# Nanobody mutations against a UBL3-like protein

The target is a UBL3-like ubiquitin domain-containing protein from Trebouxiophyceae.

Target sequence: MGANEVAVRFRHTCGVDSGPYPFPLAASISSLKEKLLAEWPAEGPLAGERPASVAEIKLICSGKFLENNVVLGSLKHVLGEPGSDVVVTMHVVLRPPLPAKAPAAPKAKEPESKSCCCIS

Starting nanobody, numbered sequentially rather than by an antibody scheme: QVQLVESGGGLVQAGGSLRLSCTASGYSISTASLAWYRQAPGKERELVAAISYLGSTHYADSVKGRFTISRDNTKNTVSLQMDSLKPEDTAVYYCNALLFDWEEGTMDEFWGQGTQVTVSS

Predicted complex (target, then binder):
């Protein structure tokens, strides 16, 4: 891996971090999800929550879910200079288990995101 | 609007116990991930304990076995039971909530004002 990499830390909703892992700037969000699933811990608080597929994973940076086709290099506002020591933090959200029936009503809009960045 | 209000802080002798409580208003916490952070003077804010909307818990190594996080969705509260307190547990403790909307693909983060915990030797 050359100097055109960025370190990504995955922050799980239970407070555990995975990584950081190096990714090329050309890496897509879907490839980040694939790495996360491939490296899913066999032990610890996350072991019982391993998702069945990447479709059950959403990644959040700066308070927004990242679509699968987004490329890391396009997130320049949260990246440092190429080859820098910056570690990008992304939140990992797993599909909630809904046993019988999911809520049907769509949300109209959200409050403005605050202090949402990849490092928090 | 969402508000988080902490209570239960105070002064306690080493070896003692304290229970922090945080009550949310304006939203249900049933689909939120909840955490307690702490910050001692001159130090960075650090995670103490977290409980996800999936039921998983995590504790900082320094508090494992001594602290217990729990949630009561009917009272819209998250609590931190702190046993076997040490002087190094002295800090301001903050309640944190992460609200996720899977369908809309959004996250909102909220913080309480903090409550002081002081452990004397």
């Amino acid at each position: 891996m050359g100097a055109n990499e960025v370190a990504v830390r995955f922050r799980h909703t239970c407070g555990v971090d995975s990584g950081p892992y190096p990714f090329p700037l050309a890496a897509s969000i879907s490839s980040l999800k694939e790495k996360l699933l491939a490296e899913w811990p066999a032990e610890g608080p996350l072991a019982g929550e391993r998702p069945a597929s990447v479709a059950e994973i959403k990644l959040i940076c700066s308070g927004k879910f990242l679509e699968n086709n987004v490329v890391l290099g396009s997130l320049k506002h949260v990246l440092g200079e190429p080859g820098s020591d910056v570690v990008v933090t992304m939140h990992v959200v797993l599909r909630p288990p809904l046993p019988a029936k999911a809520p049907a009503a769509p949300k109209a809009k959200e409050p403005e995101s605050k202090s949402c960045c990849c490092i928090s | 609007q969402v508000q988080l209000v902490e209570s239960g802080g105070g002064l306690v002798q080493a070896g003692g116990s304290l229970r922090l409580s945080c009550t949310a208003s304006g939203y249900s916490i049933s689909t939120a991930s909840l955490a307690w952070y702490r910050q001692a003077p001159g130090k960075e804010r650090e995670l103490v304990a977290a409980i996800s909307y999936l039921g998983s818990t995590h504790y900082a190594d320094s508090v494992k076995g001594r602290f217990t996080i729990s949630r009561d969705n009917t009272k819209n509260t998250v609590s931190l039971q702190m046993d076997s307190l040490k002087p190094e547990d002295t800090a301001v403790y903050y309640c944190n909530a992460l609200l996720f909307d899977w369908e809309e693909g959004t996250m909102d983060e909220f913080w309480g004002q903090g409550t002081q915990v002081t452990v004397s030797s």

All structures and binding effects described here are computed predictions, with no laboratory measurement behind them.

## The aromatic residues of CDR3

For W102F, the model expects binding to hold. The binder's W102 lies against target residues E56 to K58 and V93 to P96, and makes a backbone hydrogen bond to K58. Phenylalanine covers less ground, keeping the target's V93 and P96 and picking up F65. A smaller ring seems to serve this largely nonpolar patch about equally well. With nothing gained, the starting sequence remains the working design.

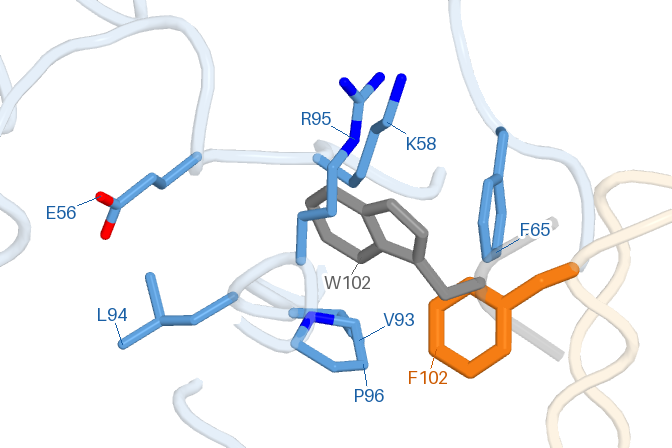
W102F, with the old side chain in gray, the new one in orange, and target residues including K58, F65, V93 and P96 in blue. Throughout, dashed lines are the polar contacts of just the one model drawn; a bond that most other predictions lack is treated as absent in the text.

Predicted binding under W102D is impaired. Aspartate forms a salt bridge with the target's R95 but gives up all of the tryptophan's packing. The pose shifts, and the binder's S33 loses its hydrogen bond to the backbone of target T13. One charge pair is probably poor compensation for so much nonpolar contact.

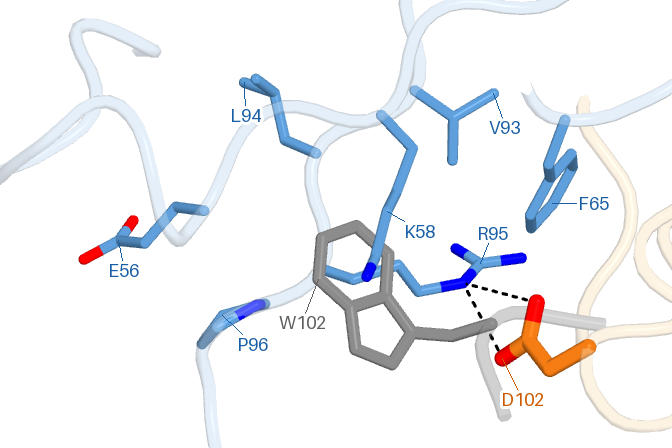
W102D, shown with target residues including K58, V93, R95 and P96.

What F100W does to modelled binding is weaken it. The binder's F100 sits against T13, I60 and V93 of the target. Tryptophan keeps T13 and V93 but loses I60 as the binder moves, which suggests that the larger ring cannot settle into the same space.

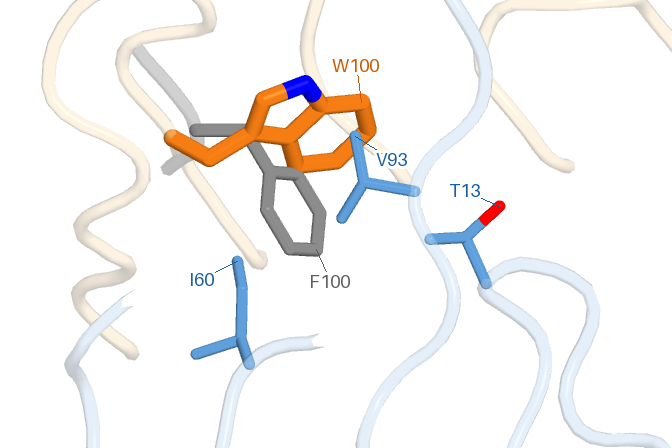
F100W beside target residues T13, I60 and V93.

## The CDR2 loop

For Y53R, the model expects binding to fall sharply. The binder's Y53 rests on target T13 and P96 and hydrogen bonds to the backbone of L94. With arginine, the binder cannot be placed reliably, so there are no new contacts to interpret. A long, charged side chain may be a poor match for these uncharged partners.

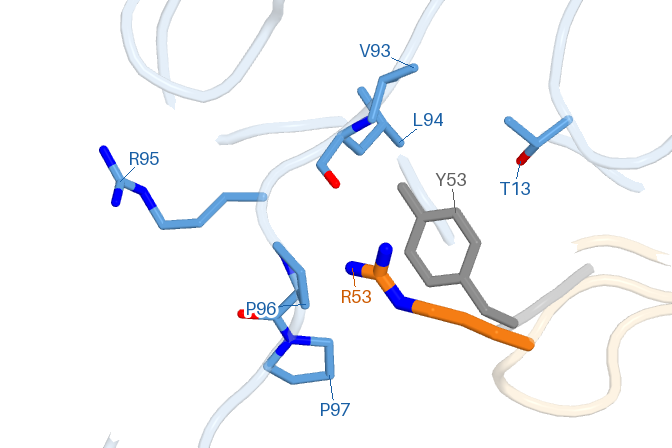
Y53R laid onto the earlier design's pose, with target T13 and V93 to P97.

Under S56R/E109D, computed binding is impaired. The binder's S56 contacts target C14 and E49 and hydrogen bonds to the latter, while its E109, in CDR3, has no consistent partner. The mutant's pose is uncertain, and this design cannot separate the effects of the two mutations. Neither is kept.

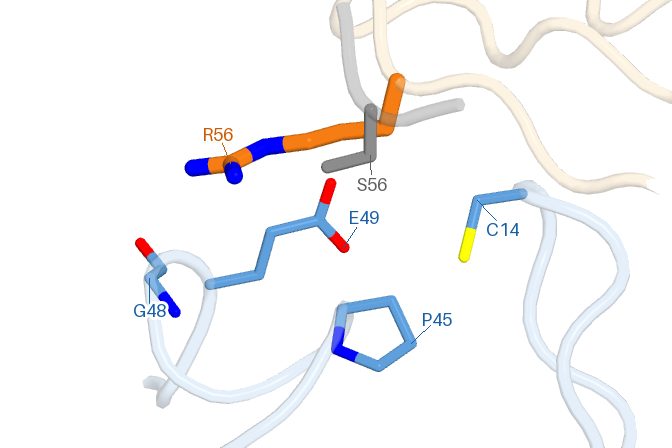
S56R near target residues C14, P45, G48 and E49.

## CDR1 and CDR3

S33A/W102F strengthens predicted binding, and the pair becomes the working design. In CDR1, alanine still touches target T13 but cannot make serine's hydrogen bond to its backbone. The binder's F102 again trades the broad tryptophan footprint for target F65, V93 and P96. The pose shifts, taking binder Y53 off target T13 and binder L54 off target L94.

Since W102F alone is neutral, the gain appears to need S33A, either by itself or together with the smaller ring. The contacts, mostly losses, do not explain it.

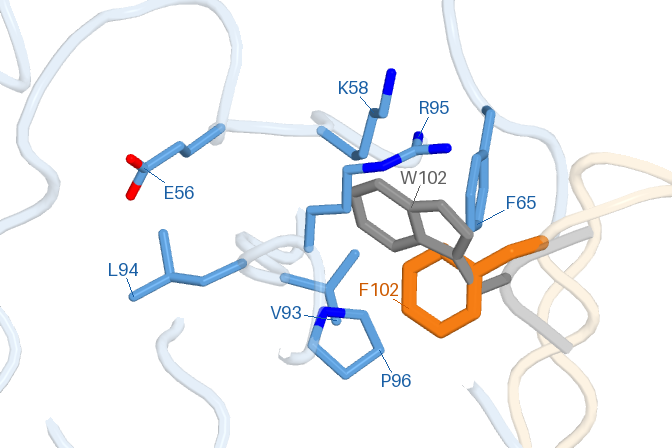
W102F in the S33A/W102F design, with target residues including F65, V93 and P96.

For E103S, the model expects no real change in binding. The binder's E103 only grazes target A105, and serine finds no lasting contact. The charge at this CDR3 position seems to contribute little, and the working design keeps its glutamate.

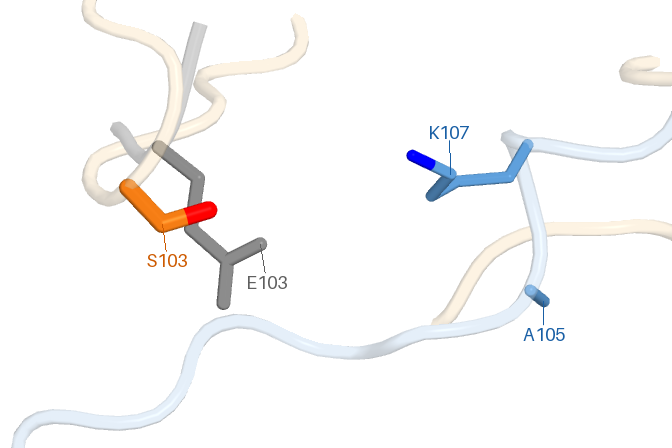
E103S with target residues A105 and K107.

## The C-terminal side of CDR2

Modelled binding under T57W is preserved. Threonine and tryptophan alike merely brush target C14 and P45, so the added bulk apparently finds little to bury. As the pose adjusts, binder L54 regains target L94, while binder S56 loses a hydrogen bond to the backbone of target P45. The mutation is not carried forward.

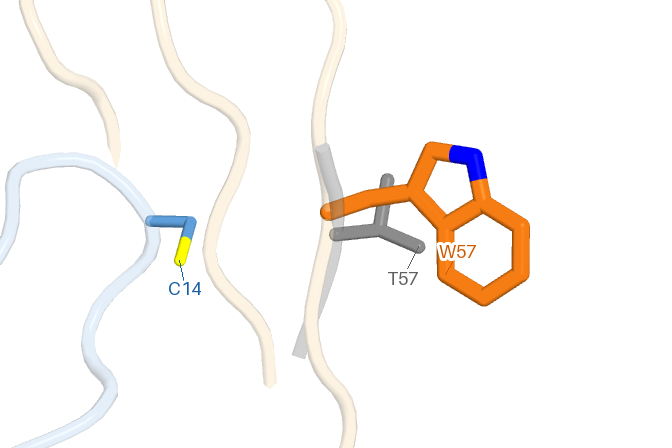
T57W next to target residue C14.

What H58N does to predicted binding is strengthen it. The binder's H58 leans on target V16, and asparagine keeps that contact while adding P45. The pose shifts, and binder L54 returns to target L94. That return also occurs with the neutral T57W, so a better local fit of the smaller side chain is the likelier explanation. The working design is now S33A/H58N/W102F.

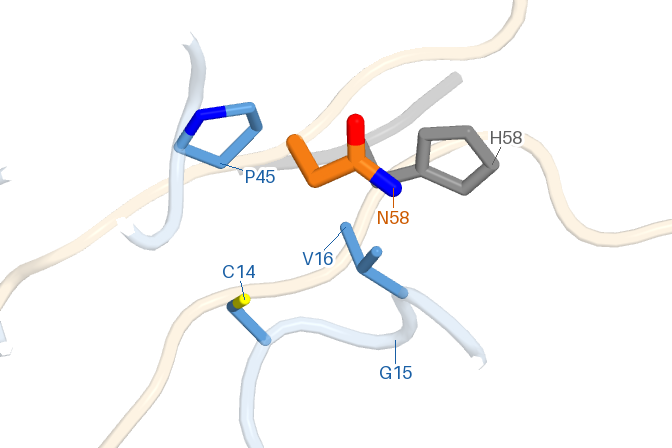
H58N among target residues C14, G15, V16 and P45.

## CDR3 around the target's F65

For T106M, binding is expected to hold. Either side chain only skims target G63, K64 and F65, so methionine adds no real packing. Elsewhere, the binder's framework residue L47 leaves target G15 and its Y53 leaves target P96, with little apparent cost. T106 stays.

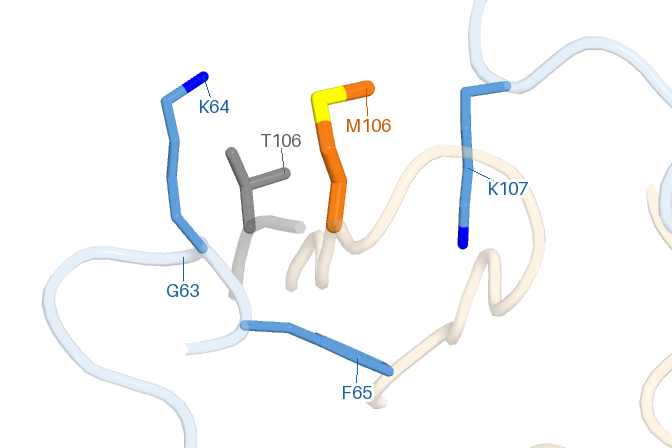
T106M with target residues G63, K64, F65 and K107.

Computed binding is preserved under F100I. Isoleucine keeps target V93 and exchanges T13 and I60 for F65, while the binder's F102 gains target L94 and R95. Taken with F100W, this suggests that position 100 needs a hydrophobic side chain of moderate size, which need not be aromatic. The working design retains F100.

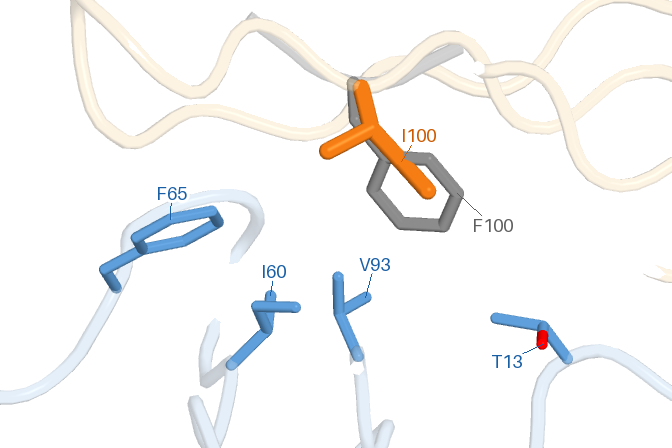
F100I with target residues T13, I60, F65 and V93.

## CDR2 against the target's E49 and T13

S56R on its own weakens predicted binding. The binder's S56 sits against target E49 and hydrogen bonds to it. Arginine makes a salt bridge with E49, lies along both G48 and E49, and hydrogen bonds to the G48 backbone. These richer contacts do not account for the loss, though ordering and desolvating a long charged side chain may cost more than they return. Serine stays, and S56R may also explain the earlier decline with S56R/E109D.

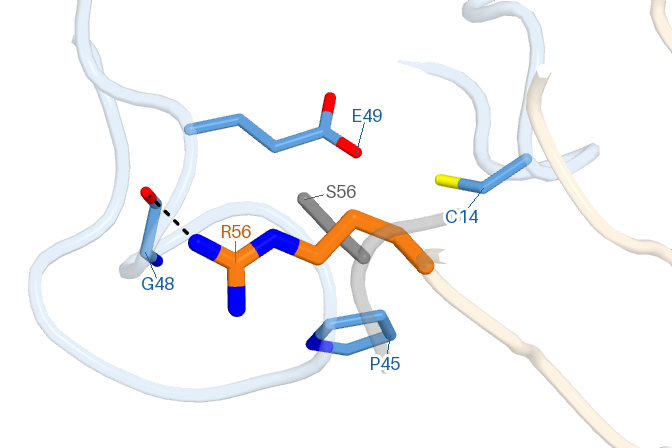
S56R as a single mutation, with target C14, P45, G48 and E49.

For Y53N, the model expects binding to rise substantially. In the working design, the binder's Y53 lies over target V93, P96 and P97 and hydrogen bonds to the L94 backbone. Asparagine gives up the ring's packing but keeps that hydrogen bond and adds another to target T13.

Other binder residues gain too: L54 reaches target P96, N58 hydrogen bonds to the backbone of target C14, and F100 meets target F65. A short, neutral amide plausibly lets the surfaces fit together in a way that neither tyrosine nor arginine allows. Y53N joins the working design.

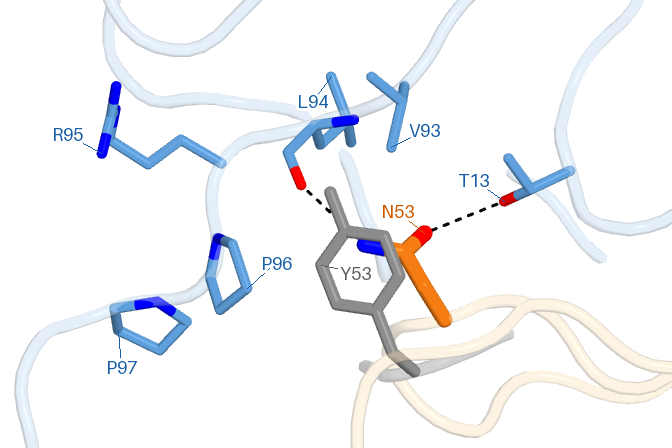
Y53N with target residues T13 and V93 to P97.

## CDR3 across the target's strands

Under D101E/F102A, predicted binding is impaired. The binder's D101 has only a glancing contact with target F65, and glutamate holds no steady one. Its F102 is by now nestled among target K58, F65 and V93 to P96, whereas alanine scarcely reaches F65 and P96 to P99.

The pose shifts, bringing binder T31 and F100 onto target P97, but separating binder L54 from target P96 and binder F100 from target F65. Loss of the ring is a plausible cause, although neither mutation is tested alone. Both are dropped.

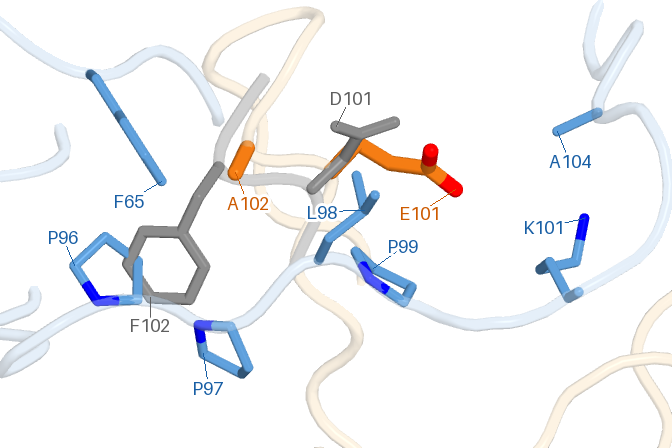
D101E/F102A, with the old binder laid onto the new pose and target residues including F65 and P96 to P99.

What F102M/M107S does to modelled binding is weaken it severely. Methionine at 102 retains only target F65 and P96. Serine at 107 keeps target I60 and the main-chain hydrogen bond with G63 but loses H91, which the binder's L98 now contacts. Thinning two hydrophobic contacts at once probably explains the drop, though each mutation's share is unknown. The working design is unchanged.

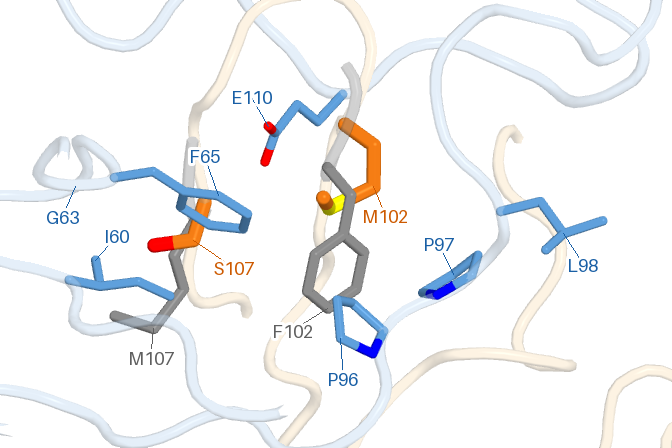
F102M/M107S, with the old binder laid onto the new pose and target residues including I60, G63, F65 and P96.

## The whole interface

The best design overall is S33A/Y53N/H58N/W102F. It is predicted to bind far better than the starting nanobody, and its interface is modelled with confidence.

Final sequence: QVQLVESGGGLVQAGGSLRLSCTASGYSISTAALAWYRQAPGKERELVAAISNLGSTNYADSVKGRFTISRDNTKNTVSLQMDSLKPEDTAVYYCNALLFDFEEGTMDEFWGQGTQVTVSS

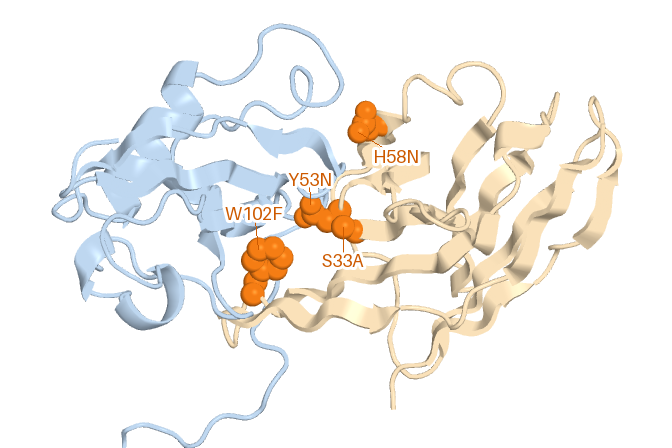
The final complex, with the target in pale blue, the binder in pale orange, and the side chains changed by S33A/Y53N/H58N/W102F as orange spheres.

The predictions favor a binder whose CDR3 covers the target's I60, F65, H91, V93 and P96 with hydrophobic side chains. That means an aromatic ring at binder position 102 and phenylalanine or isoleucine at 100. Methionine is worth retaining at 107, although it is changed only as part of a pair. Main-chain hydrogen bonds from binder G105 and M107 to target F65 and G63 also line this loop.

Facing the target's T13, C14, P45 and E49, the predictions favor compact, neutral polar residues in CDR2: asparagine at 53 and 58, and serine at 56. Beside them, binder L54 supplies nonpolar contact, and alanine at 33 is favored in the company of F102.

The changes to avoid, by the same predictions, are arginine at binder positions 53 or 56, tryptophan at 100, and designs that strip the ring from 102. Neither new salt bridge, to target E49 or R95, improves computed binding, and the mutations at the binder's peripheral positions 57, 103 and 106 leave it about where it is.